# Tuning a nanobody against a tetratricopeptide repeat protein

The starting design is a nanobody that rests all three of its binding loops, or CDRs, against the helices of a tetratricopeptide repeat protein from Planctomycetota. Every structure and binding effect described here is computed, not measured.

Target sequence: MSEIETLVAQQKWKRAQALLQRELLSSPTDHWVWFTLSLTYYEQKQYEQALECSKRAVQLQPDCPLALWHYAGALSMTGREEAAVAIWTVLLEMDIKQVAHGDCGEGMDWALRLINDVQYRLGRYFQRRGKTDLACAAFEKYLHNRAHGVESTYDQRPVKAYLAGTRVAR

Starting nanobody: QVQLVESGGGLVQAGDSLRLSCAASGRGVRHYPMGWFRQAPGKERERVASIGALGDFTDYADSVKGRFTISRDNAKRTLYLQMNTLKPEDTAVYYCAAEDILGDTYWGQGTQVTVSS

Modelled complex:
């Protein structure tokens, strides 16, 4: 594990950022450096800088699931949520084996979790916009995956409460 | 790499309806937000209507709300603009637009709509 990866795992964002900025001097076309730098900006709430870095990563490697995920996150946090939805739909259409074992892939468990987190983000997006049928479809897929052992960054309890509420209303 | 081709323009009378179509081609275009813009002579191009990648969200310029309807058919990769109750002030070249995931905008060549009083 590189020093940068260690610092990221320890959430030492400023220190990781400094090393990543130096790494760009020798590796300016490495999309991993760009989306990892984006992560350090994102976690420091510097969302416009995160957006710029993650966009560069996607330009360099448009099929990288991690680059796409970081870019969608930065788009969402900078008020460009429709653009984030476009990327989330791209991620959902990717072959799961390519996500798991392709460029930047970290295995099947990781890939399934990433895709399930996208389902959650889409469900919340539709929920906030009052698109009940679309929200329920995304959340039902999210809960189906959770019931089959797929992890997620997000708690399933609010999702279960939401779906129970929509069934009672009709 | 994305190509957009508008059709359906023409000369109509005030109060008439017209339906514009935009055939989209290119990798990934079904994921792109799309919209209709128009440019009257001597004026800047203005947004008429926009639609999200899933058809889940539409937005309209105030001047066309209630008269125009944007829709899309992702299976046919086609964007539509239904224009009802046309007015002379709707006279313009109408452009189809698509925004890729990187934020780059692609434009069609445009189709003329002329509304006579």
């Amino acid at each position: 594990m590189s020093e940068i990866e260690t610092l990221v795992a320890q959430q030492k964002w400023k220190r990781a950022q400094a090393l990543l900025q130096r790494e760009l001097l020798s590796s300016p076309t490495d999309h991993w450096v760009w989306f990892t730098l984006s992560l350090t900006y994102y976690e420091q709430k510097q969302y416009e800088q995160a957006l710029e870095c993650s966009k560069r990563a996607v330009q360099l490697q448009p099929d990288c699931p991690l680059a796409l995920w970081h870019y969608a996150g930065a788009l969402s946090m900078t008020g460009r949520e429709e653009a984030a939805v476009a990327i989330w739909t791209v991620l959902l259409e990717m072959d799961i084996k390519q996500v798991a074992h392709g460029d930047c892939g970290e295995g099947m468990d990781w890939a399934l979790r990433l895709i399930n987190d996208v389902q959650y983000r889409l469900g919340r997006y539709f929920q906030r916009r009052g698109k009940t049928d679309l929200a329920c479809a995304a959340f039902e897929k999210y809960l189906h995956n959770r019931a089959h052992g797929v992890e997620s960054t997000y708690d399933q309890r609010p999702v279960k409460a939401y779906l129970a509420g929509t069934r009672v209303a009709r | 790499q994305v190509q957009l081709v508008e059709s359906g323009g023409g000369l109509v009378q005030a109060g008439d309806s017209l339906r514009l179509s935009c055939a989209a081609s290119g990798r990934g275009v079904r994921h792109y937000p799309m919209g209709w813009f128009r440019q009257a002579p001597g004026k800047e191009r203005e947004r008429v209507a926009s639609i999200g990648a899933l058809g889940d969200f539409t937005d309209y310029a105030d001047s066309v709300k209630g008269r125009f309807t944007i829709s899309r058919d992702n299976a046919k990769r086609t964007l539509y603009l239904q224009m009802n109750t046309l007015k002379p002030e709707d006279t313009a070249v109408y452009y189809c637009a698509a925004e890729d995931i990187l934020g780059d905008t692609y434009w069609g060549q445009g189709t003329q709509v002329t509304v006579s009083s």

Residues are numbered sequentially along each chain, without an antibody numbering scheme. In CDR1, R27 and R30 form salt bridges with the target's D63 and E93, while H31 hydrogen-bonds to the target's T89 and E93 and packs against V90.

In CDR2, L54 lies against the target's V85, T89 and F126, and F57 against its E82. Between them, D56 hydrogen-bonds to the target's Y125, touches F126 and makes a backbone hydrogen bond with K131. In CDR3, I101 and L102 make backbone hydrogen bonds with the target's Y71 and K55, respectively. I101 also packs against the target's I87, and L102 against its K55, V58, Q59 and Y71.

Each round makes substitutions in the current lead, the best nanobody so far, and is judged against it.

## Round 1: F57L/L102R

After F57L/L102R, predicted binding is reduced. The variant has no reliable docked position, so its contacts are unknown. Leucine removes the ring that meets the target's E82, and arginine brings positive charge close to the target's K55. Either could hurt, and the starting design remains the lead.

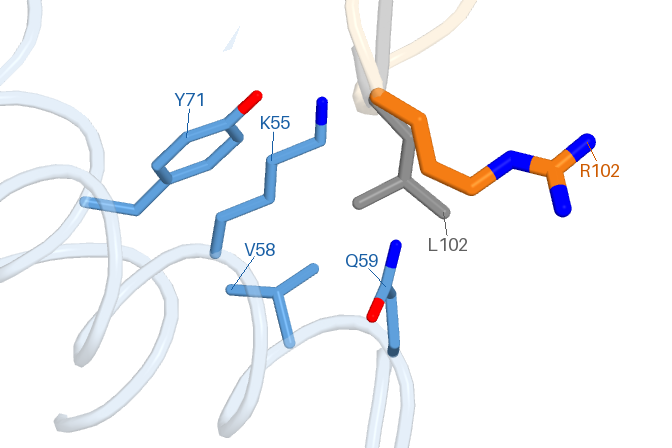
L102R beside the target's K55, V58, Q59 and Y71, with the old side chain gray, the new one orange and target residues blue. These views use one predicted model apiece and draw its polar contacts as dashes; the text goes by what most predictions agree on, which may be fewer bonds.

## Round 2: L54Q/D56I/G103E

The computed binding outlook for L54Q/D56I/G103E is negative. Again, the nanobody cannot be placed with confidence. Polar glutamine may suit the target's V85 and F126 poorly, and isoleucine lacks aspartate's hydrogen-bonding side chain. G103 in CDR3 has no stable contact to lose, though replacing glycine could restrict the loop.

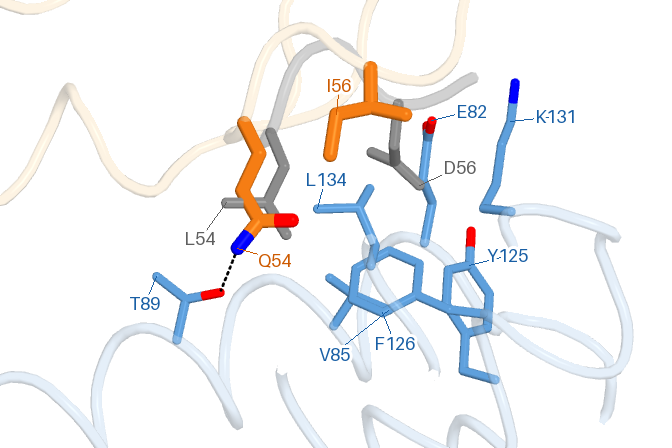
D56I and L54Q among the target's V85, T89, Y125, F126 and K131.

## Round 3: G52K/F57I/E99Q

When it comes to G52K/F57I/E99Q, modelled binding gets worse. In the lead, G52 in CDR2 only grazes the target's E82, where F57 packs, and E99 in CDR3 grazes the target's R80. A long lysine might crowd CDR2, but without a trustworthy complex the cause stays open.

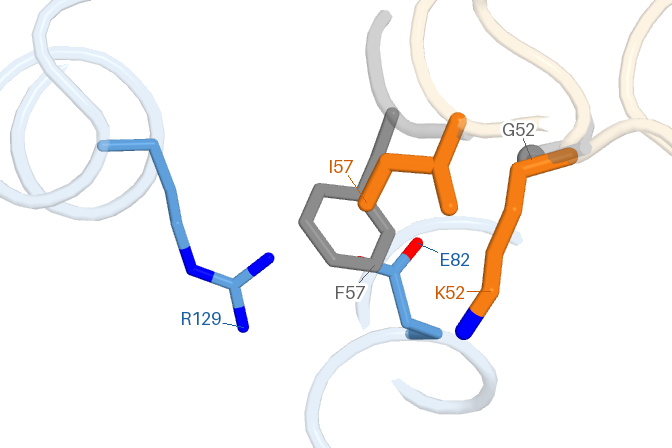
F57I and G52K near the target's E82 and R129.

## Round 4: R30H/P33L

R30H/P33L modifies CDR1, and predicted affinity rises. H30 replaces the salt bridge to the target's E93 with a hydrogen bond and packing. Where P33 only brushes the target's A86, L33 reaches E82 and A83.

The longer nonpolar side chain plausibly fills space that proline leaves open, although the two effects cannot be separated. Both substitutions carry forward.

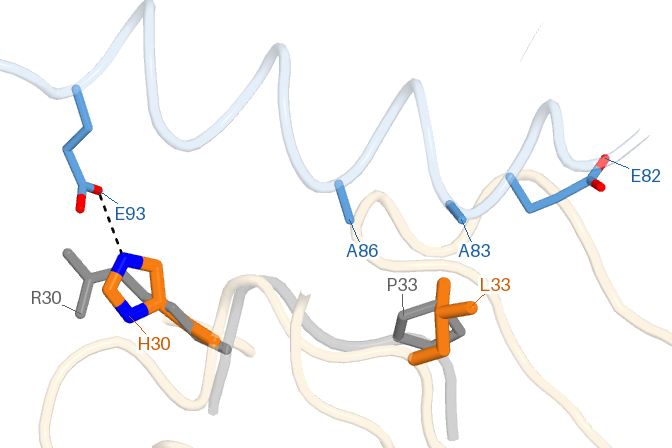
P33L and R30H with the target's E82, A83, A86 and E93.

## Round 5: F57H/E99Q/I101M

Once F57H/E99Q/I101M is made, the modelled interaction is strengthened. In the round 4 lead, F57 packs against the target's E82 and R129, and E99 forms a salt bridge with its R80. H57 stays against E82 and hydrogen-bonds to R129, while Q99 has no lasting contact.

Flexible M101 keeps isoleucine's contacts and extends to the target's V58, P62 and L68. The added contacts may outweigh the lost salt bridge. All three substitutions enter the lead.

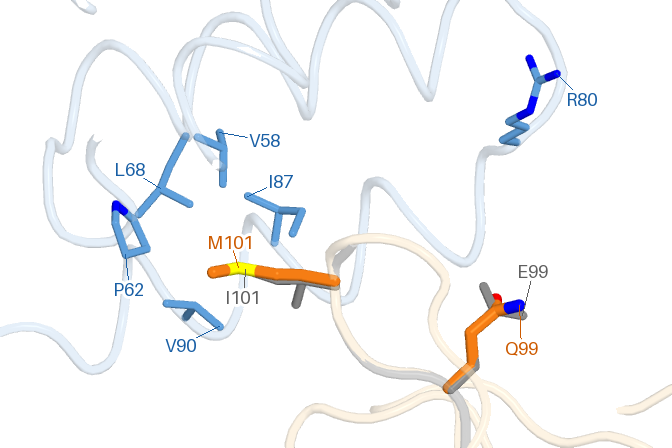
I101M and E99Q with the target's V58, P62, L68, R80 and I87.

## Round 6: A53V/H57Y/M101I

Between the current lead and the A53V/H57Y/M101I variant, the better predicted binder is the variant, by a wide margin. In CDR2, V53 keeps alanine's contact with the target's A86 and adds T89. Y57 packs against the target's E82 and R129, giving up histidine's hydrogen bond. The nanobody's D56 gains a salt bridge with R129 and loses its backbone bond to K131.

Restoring I101 surrenders methionine's extra reach, so touching more residues is no guarantee of a better prediction. A closer CDR2 fit may explain the gain, though no single substitution can claim it. This variant becomes the lead.

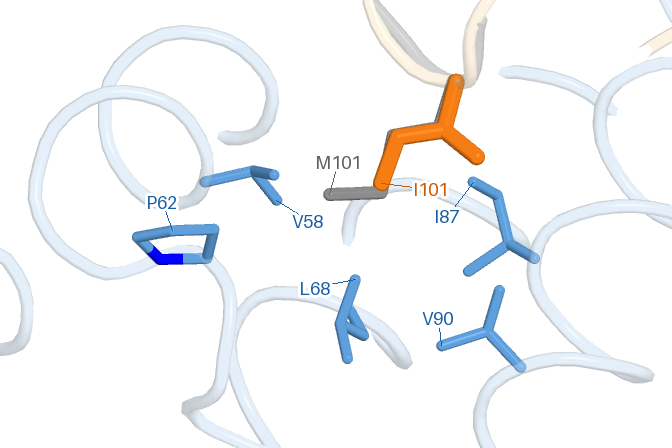
M101I with the target's V58, P62, L68, I87 and V90.

## Round 7: L33M/D56N/I101V

Following L33M/D56N/I101V, predicted binding is sharply reduced. M33 and V101 keep the same target partners as the residues they replace. Uncharged N56 retains the hydrogen bond to the target's Y125 but loses the F126 packing and both bonds to R129. That is the visible loss, though the smaller valine could also fit more loosely. The round 6 lead stays.

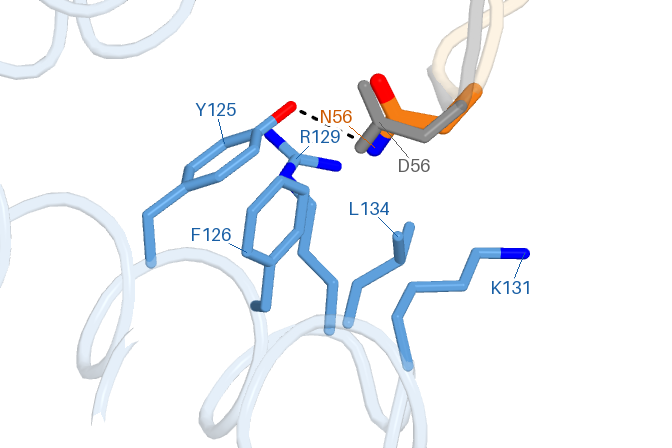
D56N beside the target's Y125, F126 and R129.

## Round 8: L54V/D56I/Y57V

For L54V/D56I/Y57V, the predicted outlook is unfavorable. V54 leaves the target's V85, T89 and F126 and touches Y125 instead. I56 trades aspartate's polar bonds for packing, while V57 still meets the target's E82 and R129. Valine may be too short to fill leucine's place at position 54. The lead is unchanged.

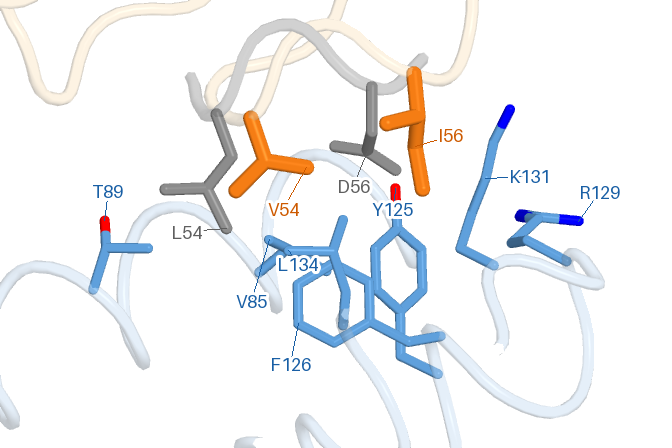
D56I and L54V with the target's V85, T89, Y125, F126, R129 and K131.

## Round 9: Y57Q/I101L/L102I

With Y57Q/I101L/L102I, computed binding gets worse. Q57 keeps tyrosine's partners, and L101 adds the target's A86 and V90. I102, however, loses the target's V58 and Y71, keeping Q59 and the backbone bond to K55. The nanobody's D56 also swaps its R129 salt bridge for a backbone bond to K131.

Leucine and isoleucine are the same size, so branching may matter at position 102. None of these substitutions is kept.

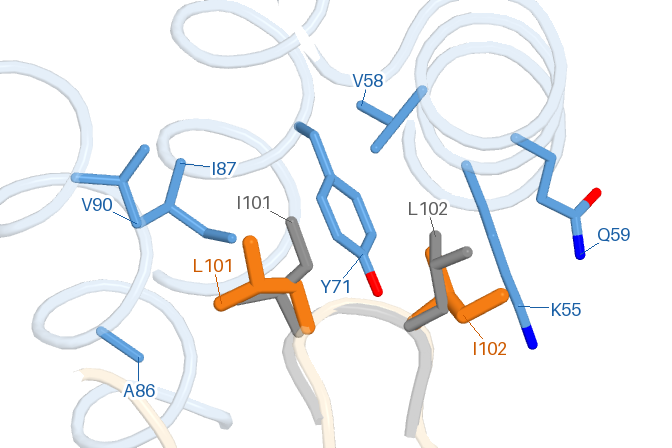
I101L and L102I among the target's K55, V58, Q59, Y71, A86, I87 and V90.

## Round 10: L33E/D56G/L102F

The nanobody takes on L33E/D56G/L102F, and its predicted affinity falls steeply. E33 loses leucine's packing and only skims the target's E82, perhaps because like charges repel. G56 gives up aspartate's bonds and makes only glancing contacts. F102 keeps leucine's partners and also packs against the target's K55, so the visible losses lie in CDR1 and CDR2. The lead holds.

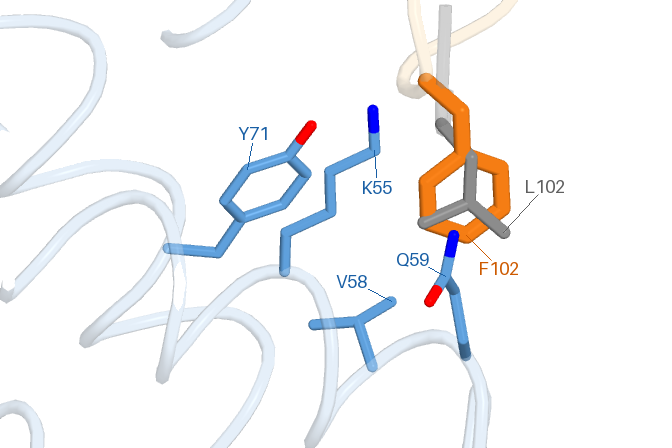
L102F beside the target's K55, V58, Q59 and Y71.

## Round 11: L33P/Y57F/L102R

Once L33P/Y57F/L102R is in place, the predicted interaction is badly undermined. No dependable binding arrangement emerges. P33 and F57 both occur in the starting design, which does dock, so suspicion falls on R102. As in round 1, it puts a charge where leucine packs against the target's V58 and Y71, though it is never tested alone. The variant is dropped.

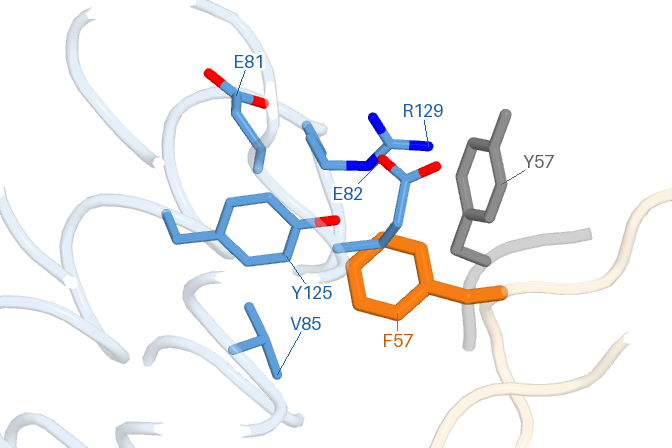
Y57F near the target's E82, Y125 and R129.

## Round 12: D56A/Y57G

Of the current lead and the D56A/Y57G variant, neither is clearly the better predicted binder. A56 replaces aspartate's polar bonds with packing against the target's Y125, F126 and K131. G57 only brushes the target's E82, Y125 and R129.

The contacts do not explain why these losses cost so little. The result does show that neither D56 nor Y57 is indispensable in the model, which tempers any blame placed on position 56 earlier. The lead is retained.

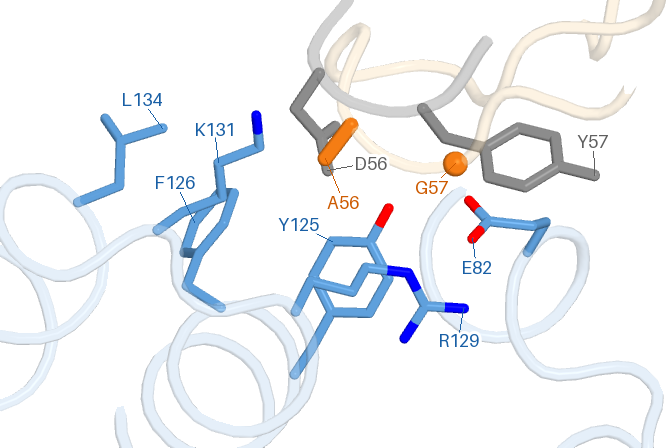
D56A and Y57G with the target's E82, Y125, F126, R129 and K131.

## Round 13: H31V/L54F/D56K

After H31V/L54F/D56K, modelled binding is greatly reduced. The variant's placement is too uncertain to read contacts from. Valine's side chain cannot reproduce H31's hydrogen bonds to the target's T89 and E93, phenylalanine adds bulk at position 54, and lysine could repel the target's R129. All three are discarded.

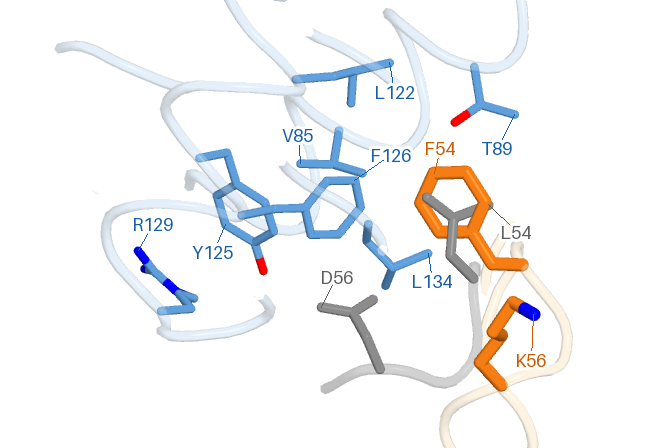
L54F and D56K near the target's V85, T89, Y125, F126 and R129.

## Round 14: L54F/I101V

The computed outlook for L54F/I101V is strongly negative. Both new residues keep their predecessors' partners, but their neighbors change. The nanobody's D56 loses its hydrogen bond to the target's Y125 and picks up packing against K131 and L134, while L102 loses the target's Y71.

The larger ring may displace CDR2, or the smaller valine may loosen CDR3. Each has already appeared in another much weaker prediction, and neither is adopted.

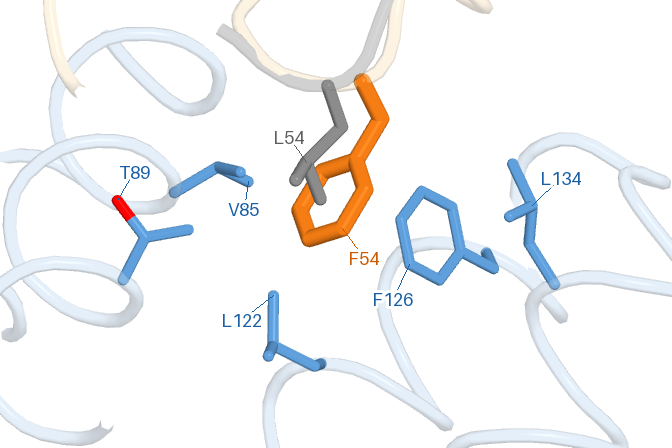
L54F among the target's V85, T89, L122, F126 and L134.

## Round 15: L54M/Y57N

As for L54M/Y57N, predicted binding gets worse. M54 keeps leucine's partners, and N57 adds hydrogen bonds to the target's E82, Y125 and R129. Meanwhile, the nanobody's D56 loses its Y125 hydrogen bond and R129 salt bridge, and L33 loses the target's A83. The new bonds may come at the expense of the surrounding fit. The lead stands.

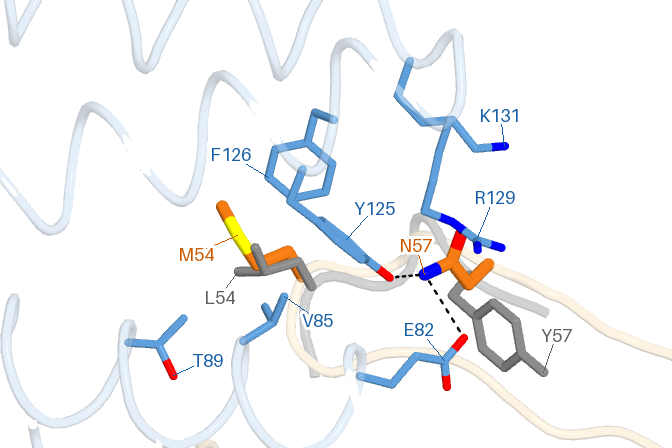
L54M and Y57N with the target's E82, V85, T89, Y125, F126 and R129.

## Round 16: H30G/L54I/D56E

H30G/L54I/D56E alters CDR1 and CDR2, and expected affinity falls. G30 loses hold of the target's E93, and I54 keeps only F126 of leucine's partners. E56 packs against the target's Y125 and F126 without aspartate's polar bonds, suggesting that the same charge on a longer side chain misses the geometry. The lead is kept.

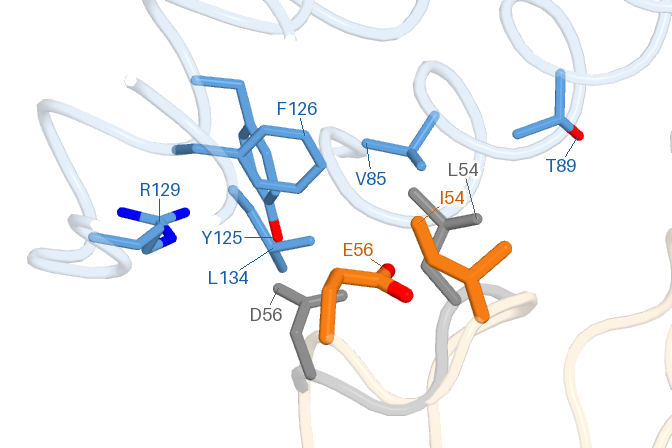
D56E and L54I with the target's V85, T89, Y125, F126 and R129.

## Round 17: L54S/I101F/L102F

With L54S/I101F/L102F introduced, the modelled interaction is severely weakened. No convincing complex is predicted. Small, polar serine probably cannot cover the target's V85 and F126 as leucine does, and adjacent phenylalanines may overcrowd CDR3 near the target's Y71. The variant is set aside.

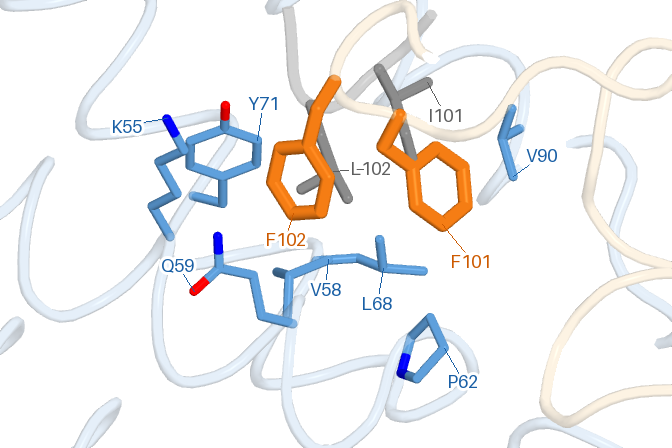
I101F and L102F near the target's K55, V58, Q59, L68, Y71 and V90.

## What this target wants from a binder

The best design overall is the round 6 lead, which carries R30H/P33L/A53V/F57Y/E99Q. It is predicted to bind far better than the start, and its interface is modelled with confidence.

Final nanobody: QVQLVESGGGLVQAGDSLRLSCAASGRGVHHYLMGWFRQAPGKERERVASIGVLGDYTDYADSVKGRFTISRDNAKRTLYLQMNTLKPEDTAVYYCAAQDILGDTYWGQGTQVTVSS

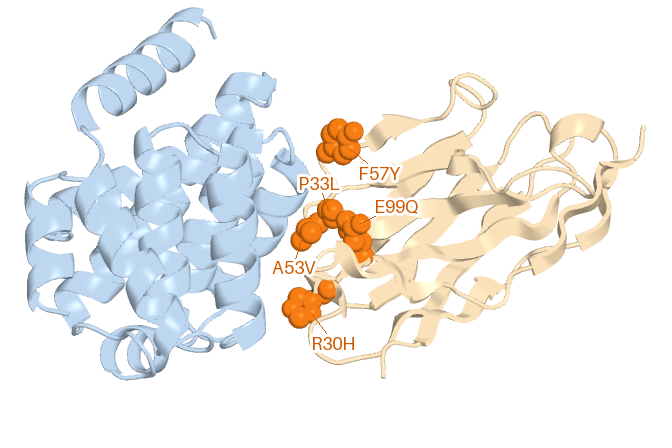
The whole final complex, with the target pale blue, the nanobody pale orange and the side chains that differ from the start as orange spheres.

Because substitutions come in groups, these preferences are inferences. In CDR1, the predictions favor hydrogen-bonding histidines at positions 30 and 31, facing the target's E93 and, for H31, T89. They also favor a nonpolar leucine at 33 against the target's E82 and A83.

In CDR2, they favor a compact valine at 53 against the target's A86 and T89, and leucine at 54 against its V85, T89 and F126. Every variant replacing L54 fares worse in the model. D56 and Y57 offer a negative charge and an aromatic ring to the target's R129, though alanine and glycine together do about as well.

In CDR3, the predictions favor isoleucine at 101 against the target's I87 and leucine at 102 against its V58, Q59 and Y71. Methionine also appears tolerated at 101. The backbone bonds from these positions to the target's Y71 and K55 persist even in weaker predicted binders, so side-chain fit seems to matter too.

The predictions discourage negative charge at 33, positive charge at 56 or 102, valine at 101, and changes to the size or branching of L54 and L102.